The surface that this binder covered was made of two helical stretches and their neighbouring loops, where leucine, valine and aromatic side chains lay among several arginines. It belonged to the LPS-assembly lipoprotein from Hyphomicrobiales, and the sequence we have here may be just one domain of that protein.

The target was this: MALAVALAAAAMAGGCLQPLYAENTRSITGGSIKDTLKEVEIPEIKGLIGHYLRNELVFELDGGAEADRARRLKFNANISESIEVVTVDYANGRADSAILIATATWTLTETGSGTIVSKGTNVVRAPYERSSQRFATVRAARDAQIRAAKNLATLIRGQMAADLVAG

The starting design was a helical minibinder of 88 residues: NHHHEELEEEIKEMLELFRELYEEMAEEAEEHDMSEEAREELEEYGEMLEIFEEDGTSEEEFEEFEDEFEKFADKYDKELEEKEKKKQ

In silico complex, binder last:
């Protein structure tokens, strides 16, 4: 019973806002927000987390539909990372977990004019576990970077969509 | 093309990470007096990193290097733990 309720709540929270927002709202370019987001060029973003963020944004904005469109908007971002180590209360006091904190500072500009049409700063946190075997920690930190990039992409797309509304 | 360029960028970022790991291990080797075998093997990985950084590498060659470096690092970390226990 509790599991079924939790699944239903998750499904409802995940789906209720997106369709109405994307299809009926007119963008500053005159078309739909969804069509306008496909016109965003996403250049290389420094760092491995920037690589993952770029890939997620390409997927979320363009959906892989039309790679060769003219790009009227250009995305730029800088990402900073920090690590917060959490000490676990065990006999030897070793830190067993960490939190990756990723901050993206970004702009969306109109290609010809250079006018900023959207901008923001987003912060995400992604926990991971540490190990005395350094590559286990490397793999866990990489997974955290990927999770952080996915969360950043979702937040950035949402703000872009809101800022692109005509009016 | 974009797919090829994205793979090259990821490999460059991974090489920077591996360079940092190598430098940490080299410092640990001196601080904890790691075995001659560990030092020699570590030096070989340092030489391979230099080659990849200067000449580039293929995706297949890099993946094989990554797998071997990970296996070495696991072995290295076990010795390091033993050396740290003896200091305490």
């Amino acid at each position: 019973m509790a599991l079924a309720v939790a699944l239903a709540a998750a499904a409802m929270a995940g789906g209720c806002l997106q369709p109405l927002y994307a299809e009926n709202t007119r963008s500053i370019t005159g078309g739909s927000i969804k069509d306008t987001l496909k016109e965003v060029e996403i250049p290389e973003i420094k760092g491995l987390i920037g690589h993952y963020l770029r890939n997620e944004l390409v997927f979320e904005l363009d959906g892989g539909a039309e790679a060769d469109r003219a790009r009227r908007l250009k995305f730029n971002a800088n990402i900073s990372e920090s690590i917060e180590v959490v000490t676990v209360d065990y006999a030897n006091g070793r830190a067993d977990s960490a939190i990756l904190i990723a901050t993206a500072t970004w702009t969306l500009t109109e290609t010809g004019s250079g006018t900023i049409v959207s901008k923001g700063t987003n912060v995400v946190r992604a926990p991971y576990e540490r190990s005395s075997q350094r590559f286990a920690t490397v793999r866990a930190a990489r997974d955290a970077q990927i999770r952080a990039a996915k969360n950043l992409a979702t937040l950035i797309r949402g703000q872009m969509a809101a800022d692109l509304v005509a009016g | 093309n974009h797919h090829h360029e994205e793979l090259e960028e990821e490999i460059k970022e991974m090489l920077e990470l591996f360079r940092e790991l190598y430098e940490e291990m080299a410092e640990e080797a001196e601080e904890h007096d790691m075995s001659e075998e560990a030092r020699e093997e570590l030096e070989e990985y340092g030489e391979m990193l230099e080659i990849f950084e200067e000449d580039g590498t293929s995706e297949e060659e890099f993946e094989e290097f990554e797998d071997e470096f990970e296996k070495f690092a696991d072995k290295y970390d076990k010795e390091l733990e033993e050396k740290e226990k003896k200091k305490q």

Every structure and every verdict on binding here was predicted by computation, and none was measured. The binder met the target with its first and third helices. A script chose the replacements, always in the binder, and made each new design from the best so far, which I will call the reference.

The first design, E10->N with E24->N, was predicted to impair binding severely. On the binder's first helix, E10 had rested against target H51, and E24 had formed a salt bridge with target R134. Asparagine is shorter and uncharged, so either contact might have suffered, but the variant could not be placed reliably on the target. The start remained the reference.

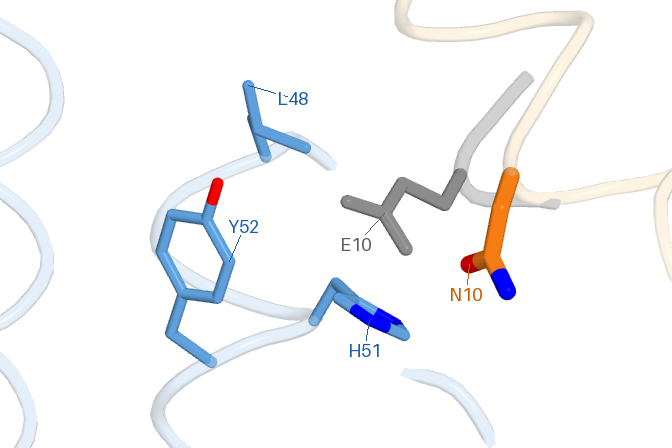
E10->N is laid onto the earlier design's pose near target L48, H51 and Y52, with the old side chain gray, the new one orange and target residues blue. Throughout, dashed lines are the polar contacts of just the one model drawn; the description keeps to bonds found in a majority of the models.

Next came E28->D with E81->K, also predicted to impair binding, though less heavily. Binder E28 had paired with target R134, while E81, on the third helix, had hydrogen-bonded to target S132. A shortened acid and a reversed charge may have suited this arginine-rich region poorly, but no trustworthy pose emerged to show it. Neither was kept.

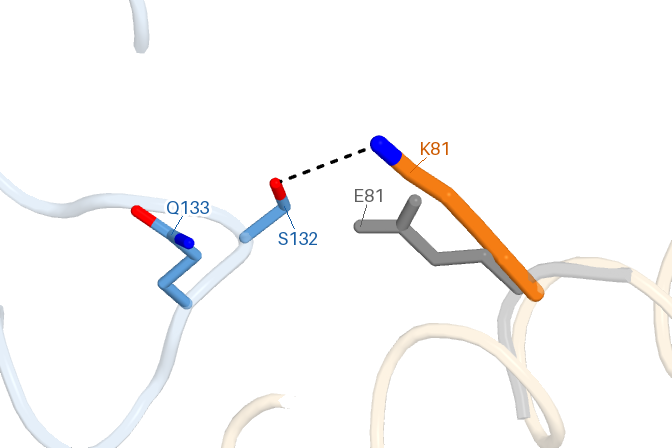
E81->K is shown beside target S132 and Q133.

A large impairment of binding was predicted for F18->N with E70->K, and the pair was dropped. Both original residues had leaned on target F135, and E70 had also made a salt bridge to target R139. The new arrangement was uncertain. Plausibly, the target's ring lost a hydrophobic partner while its arginine met a like charge.

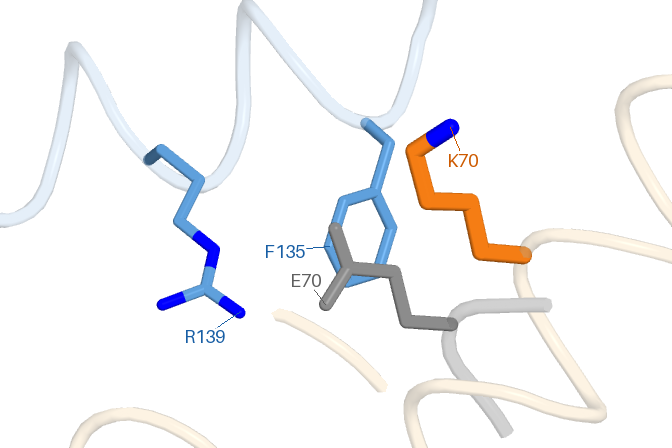
E70->K appears with target F135 and R139.

E6->N with E8->Q was predicted to improve binding. On the first helix, E6 had formed a salt bridge with target R54, whereas N6 only grazed target E44, H51 and N55. Position 8 had no lasting contact in either form. Elsewhere, binder E10 gained packing and a hydrogen bond with target Y52, while hydrogen bonds from binder E13 to the target's G47 backbone and from binder E81 to target S132 disappeared. Shedding negative charge near target E44 may have let the helix settle differently, though neither replacement could be credited alone. This became the reference.

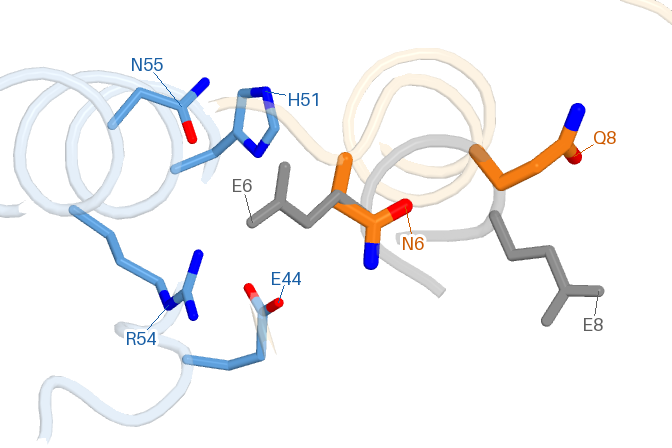
E6->N and E8->Q are shown with target E44, H51, R54 and N55.

On that background, E13->L with D74->N was predicted to improve binding greatly. Binder E13 had lain against target G47 and L48, and leucine kept both contacts while reaching target H51 too. On the third helix, D74 had made a backbone hydrogen bond with target Q133, whereas N74 merely brushed target Q133 and F135. Binder E10 also gained a salt bridge to target R142. A hydrophobic side chain probably suited the patch around L48 better than a charge did, although N74 may have contributed. Both were carried into the new reference.

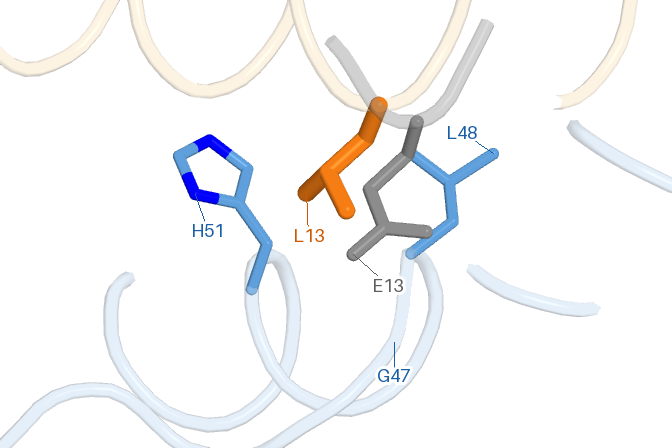
E13->L is drawn against target G47, L48 and H51.

With E30->V and E81->H, predicted binding was essentially unchanged. Neither binder position held a steady contact with the target before or after, which probably explained the indifference. The reference stood.

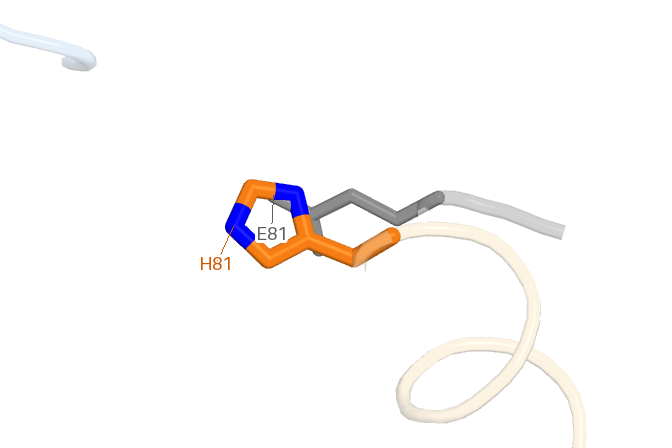
E81->H is shown with no target residue near enough to draw.

E10->Q with E70->R was predicted to impair binding sharply. By now binder E10 touched target H51 and Y52, hydrogen-bonded to that tyrosine and paired with target R142, while binder E70 lay against target F135 and paired with R139. Glutamine keeps glutamate's size without its charge, and arginine reverses the charge, so both salt bridges were probably at risk. The variant had no dependable pose and was set aside.

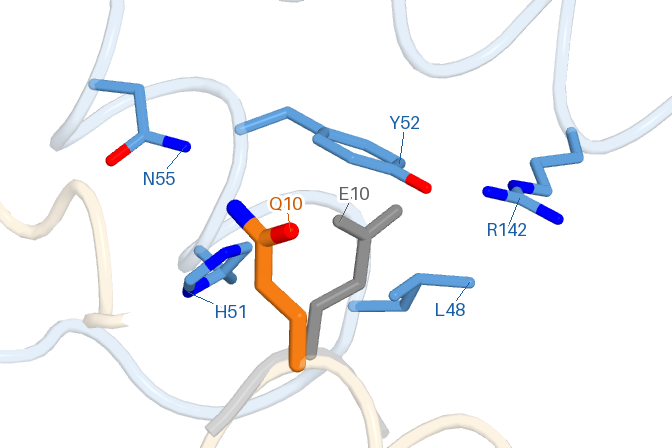
E10->Q is laid onto the earlier design's pose among target L48, H51, Y52, N55 and R142.

Combining H2->N with M14->I made little difference to predicted binding. Binder H2 had only skimmed the target's E66, and N2 made no persistent contact. Isoleucine sat against target L48 and R142 just as methionine had, and binder L21 picked up target R134. Position 14 apparently accepted another hydrophobic side chain of similar size, but the reference was retained.

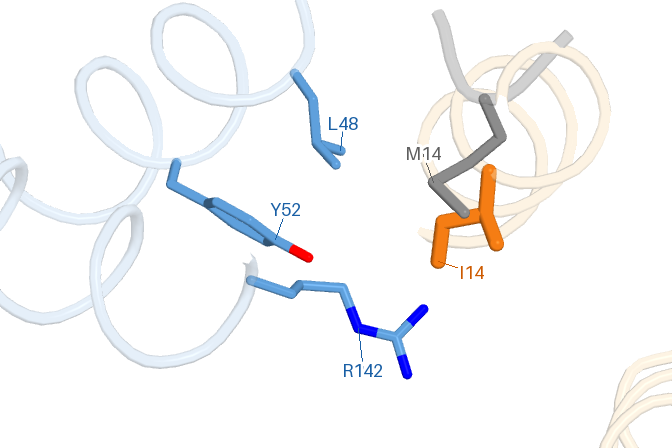
M14->I appears beside target L48, Y52 and R142.

For N6->V with E10->L, the prediction was strongly impaired binding. Binder N6 had made only glancing contact with target H51 and N55, so E10 seemed the likelier loss: leucine could offer neither its hydrogen bond to target Y52 nor its salt bridge to target R142. Without a reliable pose, that remained an inference, and the design went no further.

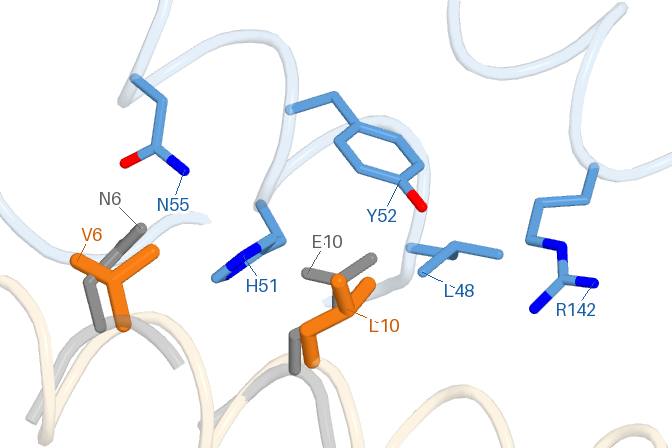
E10->L and N6->V are drawn with target L48, H51, Y52, N55 and R142.

Two phenylalanines, E9->F and L21->F, were predicted to impair binding heavily. Binder F9 still touched target E44 and H51, without the old like-charge pairing with E44. Binder L21 had lain against target F135 and V138, and F21 traded V138 for R134. Although binder E70 gained packing against target R139, binder E10 lost its bridge to target R142, and binder L13 and M25 lost target G47 and R134, respectively. The bulky rings may have shifted the whole first helix. Both were discarded.

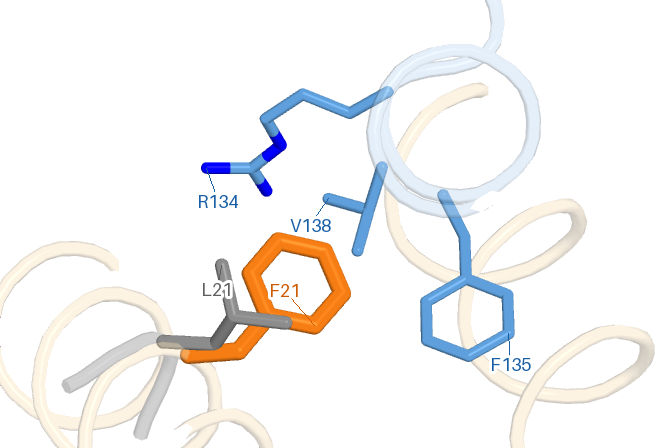
L21->F is shown with target R134, F135 and V138.

F18->W with F69->L left predicted binding about where it was. Both binder positions stayed against target F135, and the tryptophan also reached target V138. Around them, binder L17 gained that valine, L21 moved from it to target R134, and binder E66 lost its contacts with target F135 and R142. This hydrophobic cluster seemed able to repack at little cost, and the reference did not change.

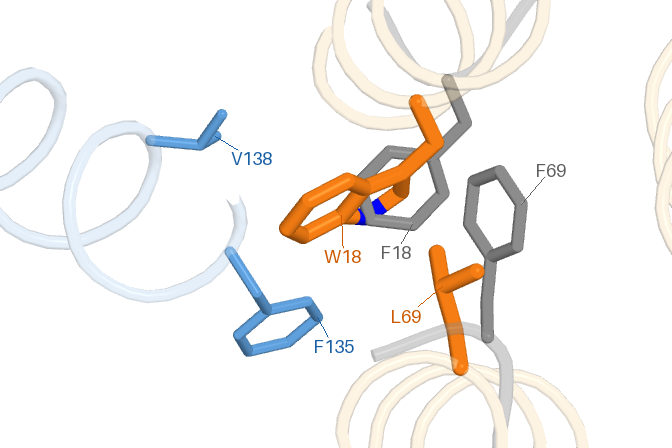
F18->W and F69->L appear with target F135 and V138.

The design carrying E24->S and A73->V was predicted neither to improve nor to impair binding appreciably. Serine gave up the E24 salt bridge to target R134, leaving a faint touch. Binder A73 had hardly reached target F135, while valine packed against both F135 and R134. Among other shifts, binder E81 gained a hydrogen bond to target Q133 and binder M14 lost target L48. Gains and losses may have cancelled, and the pair was not adopted.

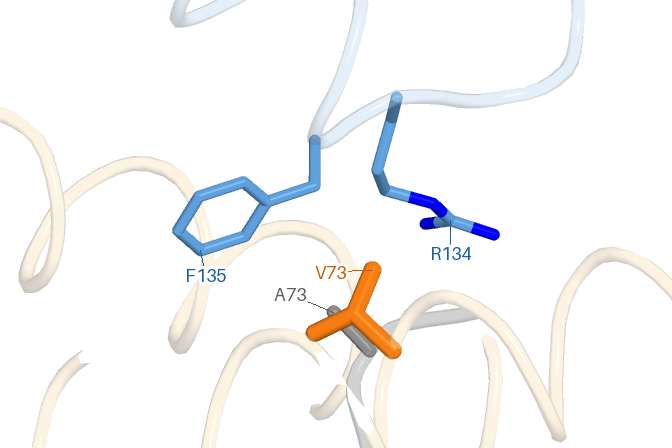
A73->V is drawn next to target R134 and F135.

E9->M with E10->A was predicted to impair binding by a wide margin. Binder M9 kept target H51 but left E44. Alanine only just reached H51, abandoning the glutamate's contacts with target Y52 and R142. A new hydrogen bond from binder N6 to target H51 apparently could not compensate, and the reference held.

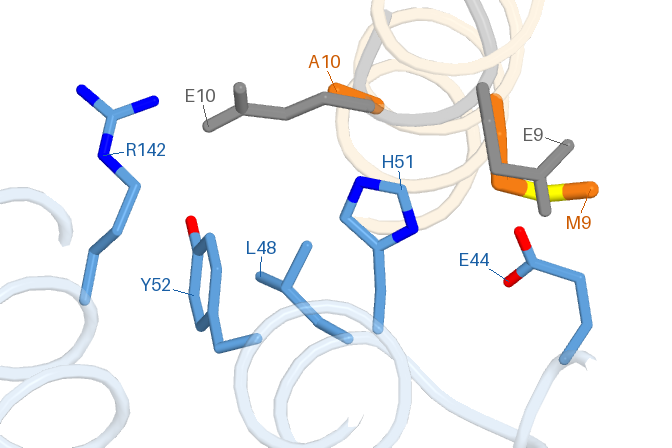
E10->A and E9->M are shown among target E44, L48, H51, Y52 and R142.

No real change in binding was predicted for E9->L with M14->I. Leucine preserved the packing against target E44 and H51 while removing a like charge, and I14 again met target L48 and R142. Binder H2 and N74 gained packing on target E66 and Q133, respectively. Notice that binder E10 lost its salt bridge to target R142 here, which suggested that this bridge was not the glutamate's whole contribution. The reference stayed.

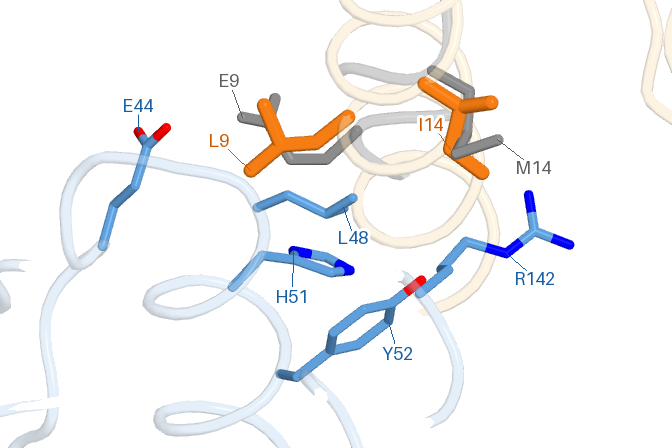
E9->L and M14->I appear with target E44, L48, H51, Y52 and R142.

M25->G with E70->L was predicted to impair binding severely and was not kept. Binder M25 had packed against target R134, which glycine scarcely reached. Binder L70 retained target F135 and added V138, but lost the salt bridge to target R139. The cost could have come from that missing charge, the lost methionine packing, or glycine's tendency to loosen a helix.

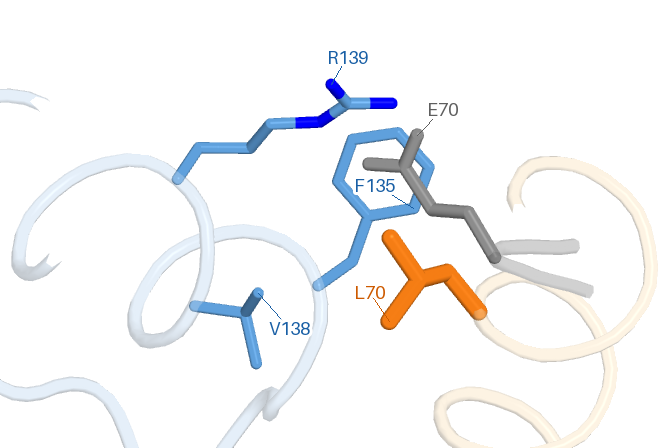
E70->L is drawn beside target F135, V138 and R139.

With N6->D and L13->R, binding was predicted to be greatly impaired. In place of N6's light touches, aspartate formed a salt bridge with target R54 and a backbone hydrogen bond with target H51, but sat near the like charge of target E44. Binder R13 kept leucine's packing partners and added a salt bridge to target E44 and hydrogen bonds to the target backbone at I45 and G47. Binder E66 lost its bridge to target R142. The contacts, richer overall, did not explain the result. Perhaps stripping water from the new charges cost more than they returned. The pair was dropped.

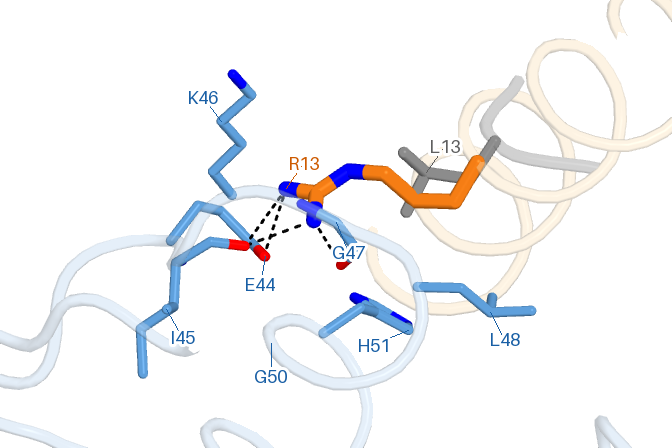
L13->R is shown with target residues including E44, I45, G47, L48 and H51.

E10->D with F18->W was predicted to impair binding strongly, and gave no reliable pose. Binder F18 had rested on target F135, and tryptophan had been tolerated there alongside F69->L, so suspicion fell on position 10. Aspartate keeps the charge but is one carbon shorter, perhaps too short to engage target H51, Y52 and R142 as glutamate had. The reference remained in place.

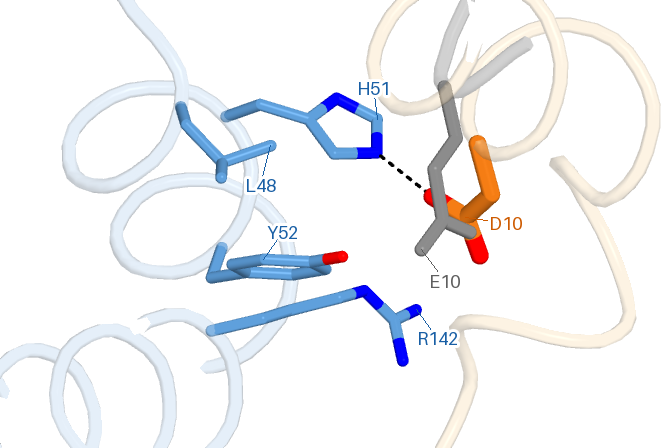
E10->D appears with target L48, H51, Y52 and R142.

The best design overall therefore carried E6->N, E8->Q, E13->L and D74->N. It was predicted to bind far better than the start, with a confidently modelled interface.

Its sequence was this: NHHHENLQEEIKLMLELFRELYEEMAEEAEEHDMSEEAREELEEYGEMLEIFEEDGTSEEEFEEFEDEFEKFANKYDKELEEKEKKKQ

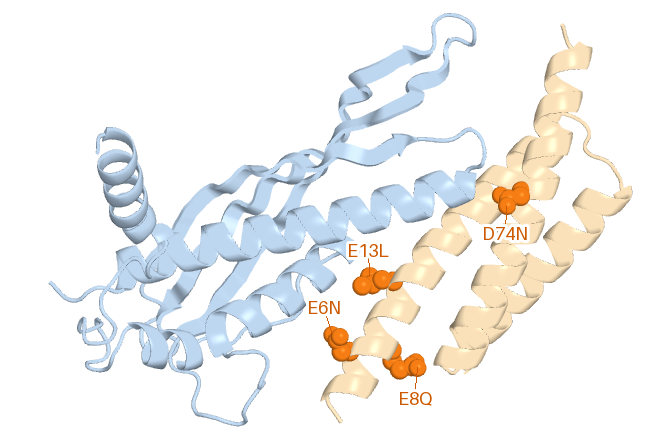
The whole final complex shows the target in pale blue, the binder in pale orange, and side chains that differ from the start as orange spheres.

So what did this target want? Around target L48, H51 and Y52, the predictions favored a binder with glutamate at position 10, leucine at 13, and methionine or isoleucine at 14, with a neutral asparagine at 6. Around target F135 and V138, they favored hydrophobic side chains at binder positions 18, 21 and 69, with some freedom of size at 18 and 69. Acids bordered that cluster: binder E66 and E70 faced target R139, while binder E24, E28 and D77, together with M25, surrounded target R134. Of these, E24 seemed dispensable, at least alongside A73->V.

The predictions disfavored every design that replaced binder E10 or E70, as well as those with arginine at 13, glycine at 25, or phenylalanines at both 9 and 21. Because replacements always came in pairs, each lesson about a single position remained an inference. Taken together, the predictions favored well-fitted hydrophobic side chains over the target's nonpolar patches, with acids long enough to reach the tyrosine and arginines beside them.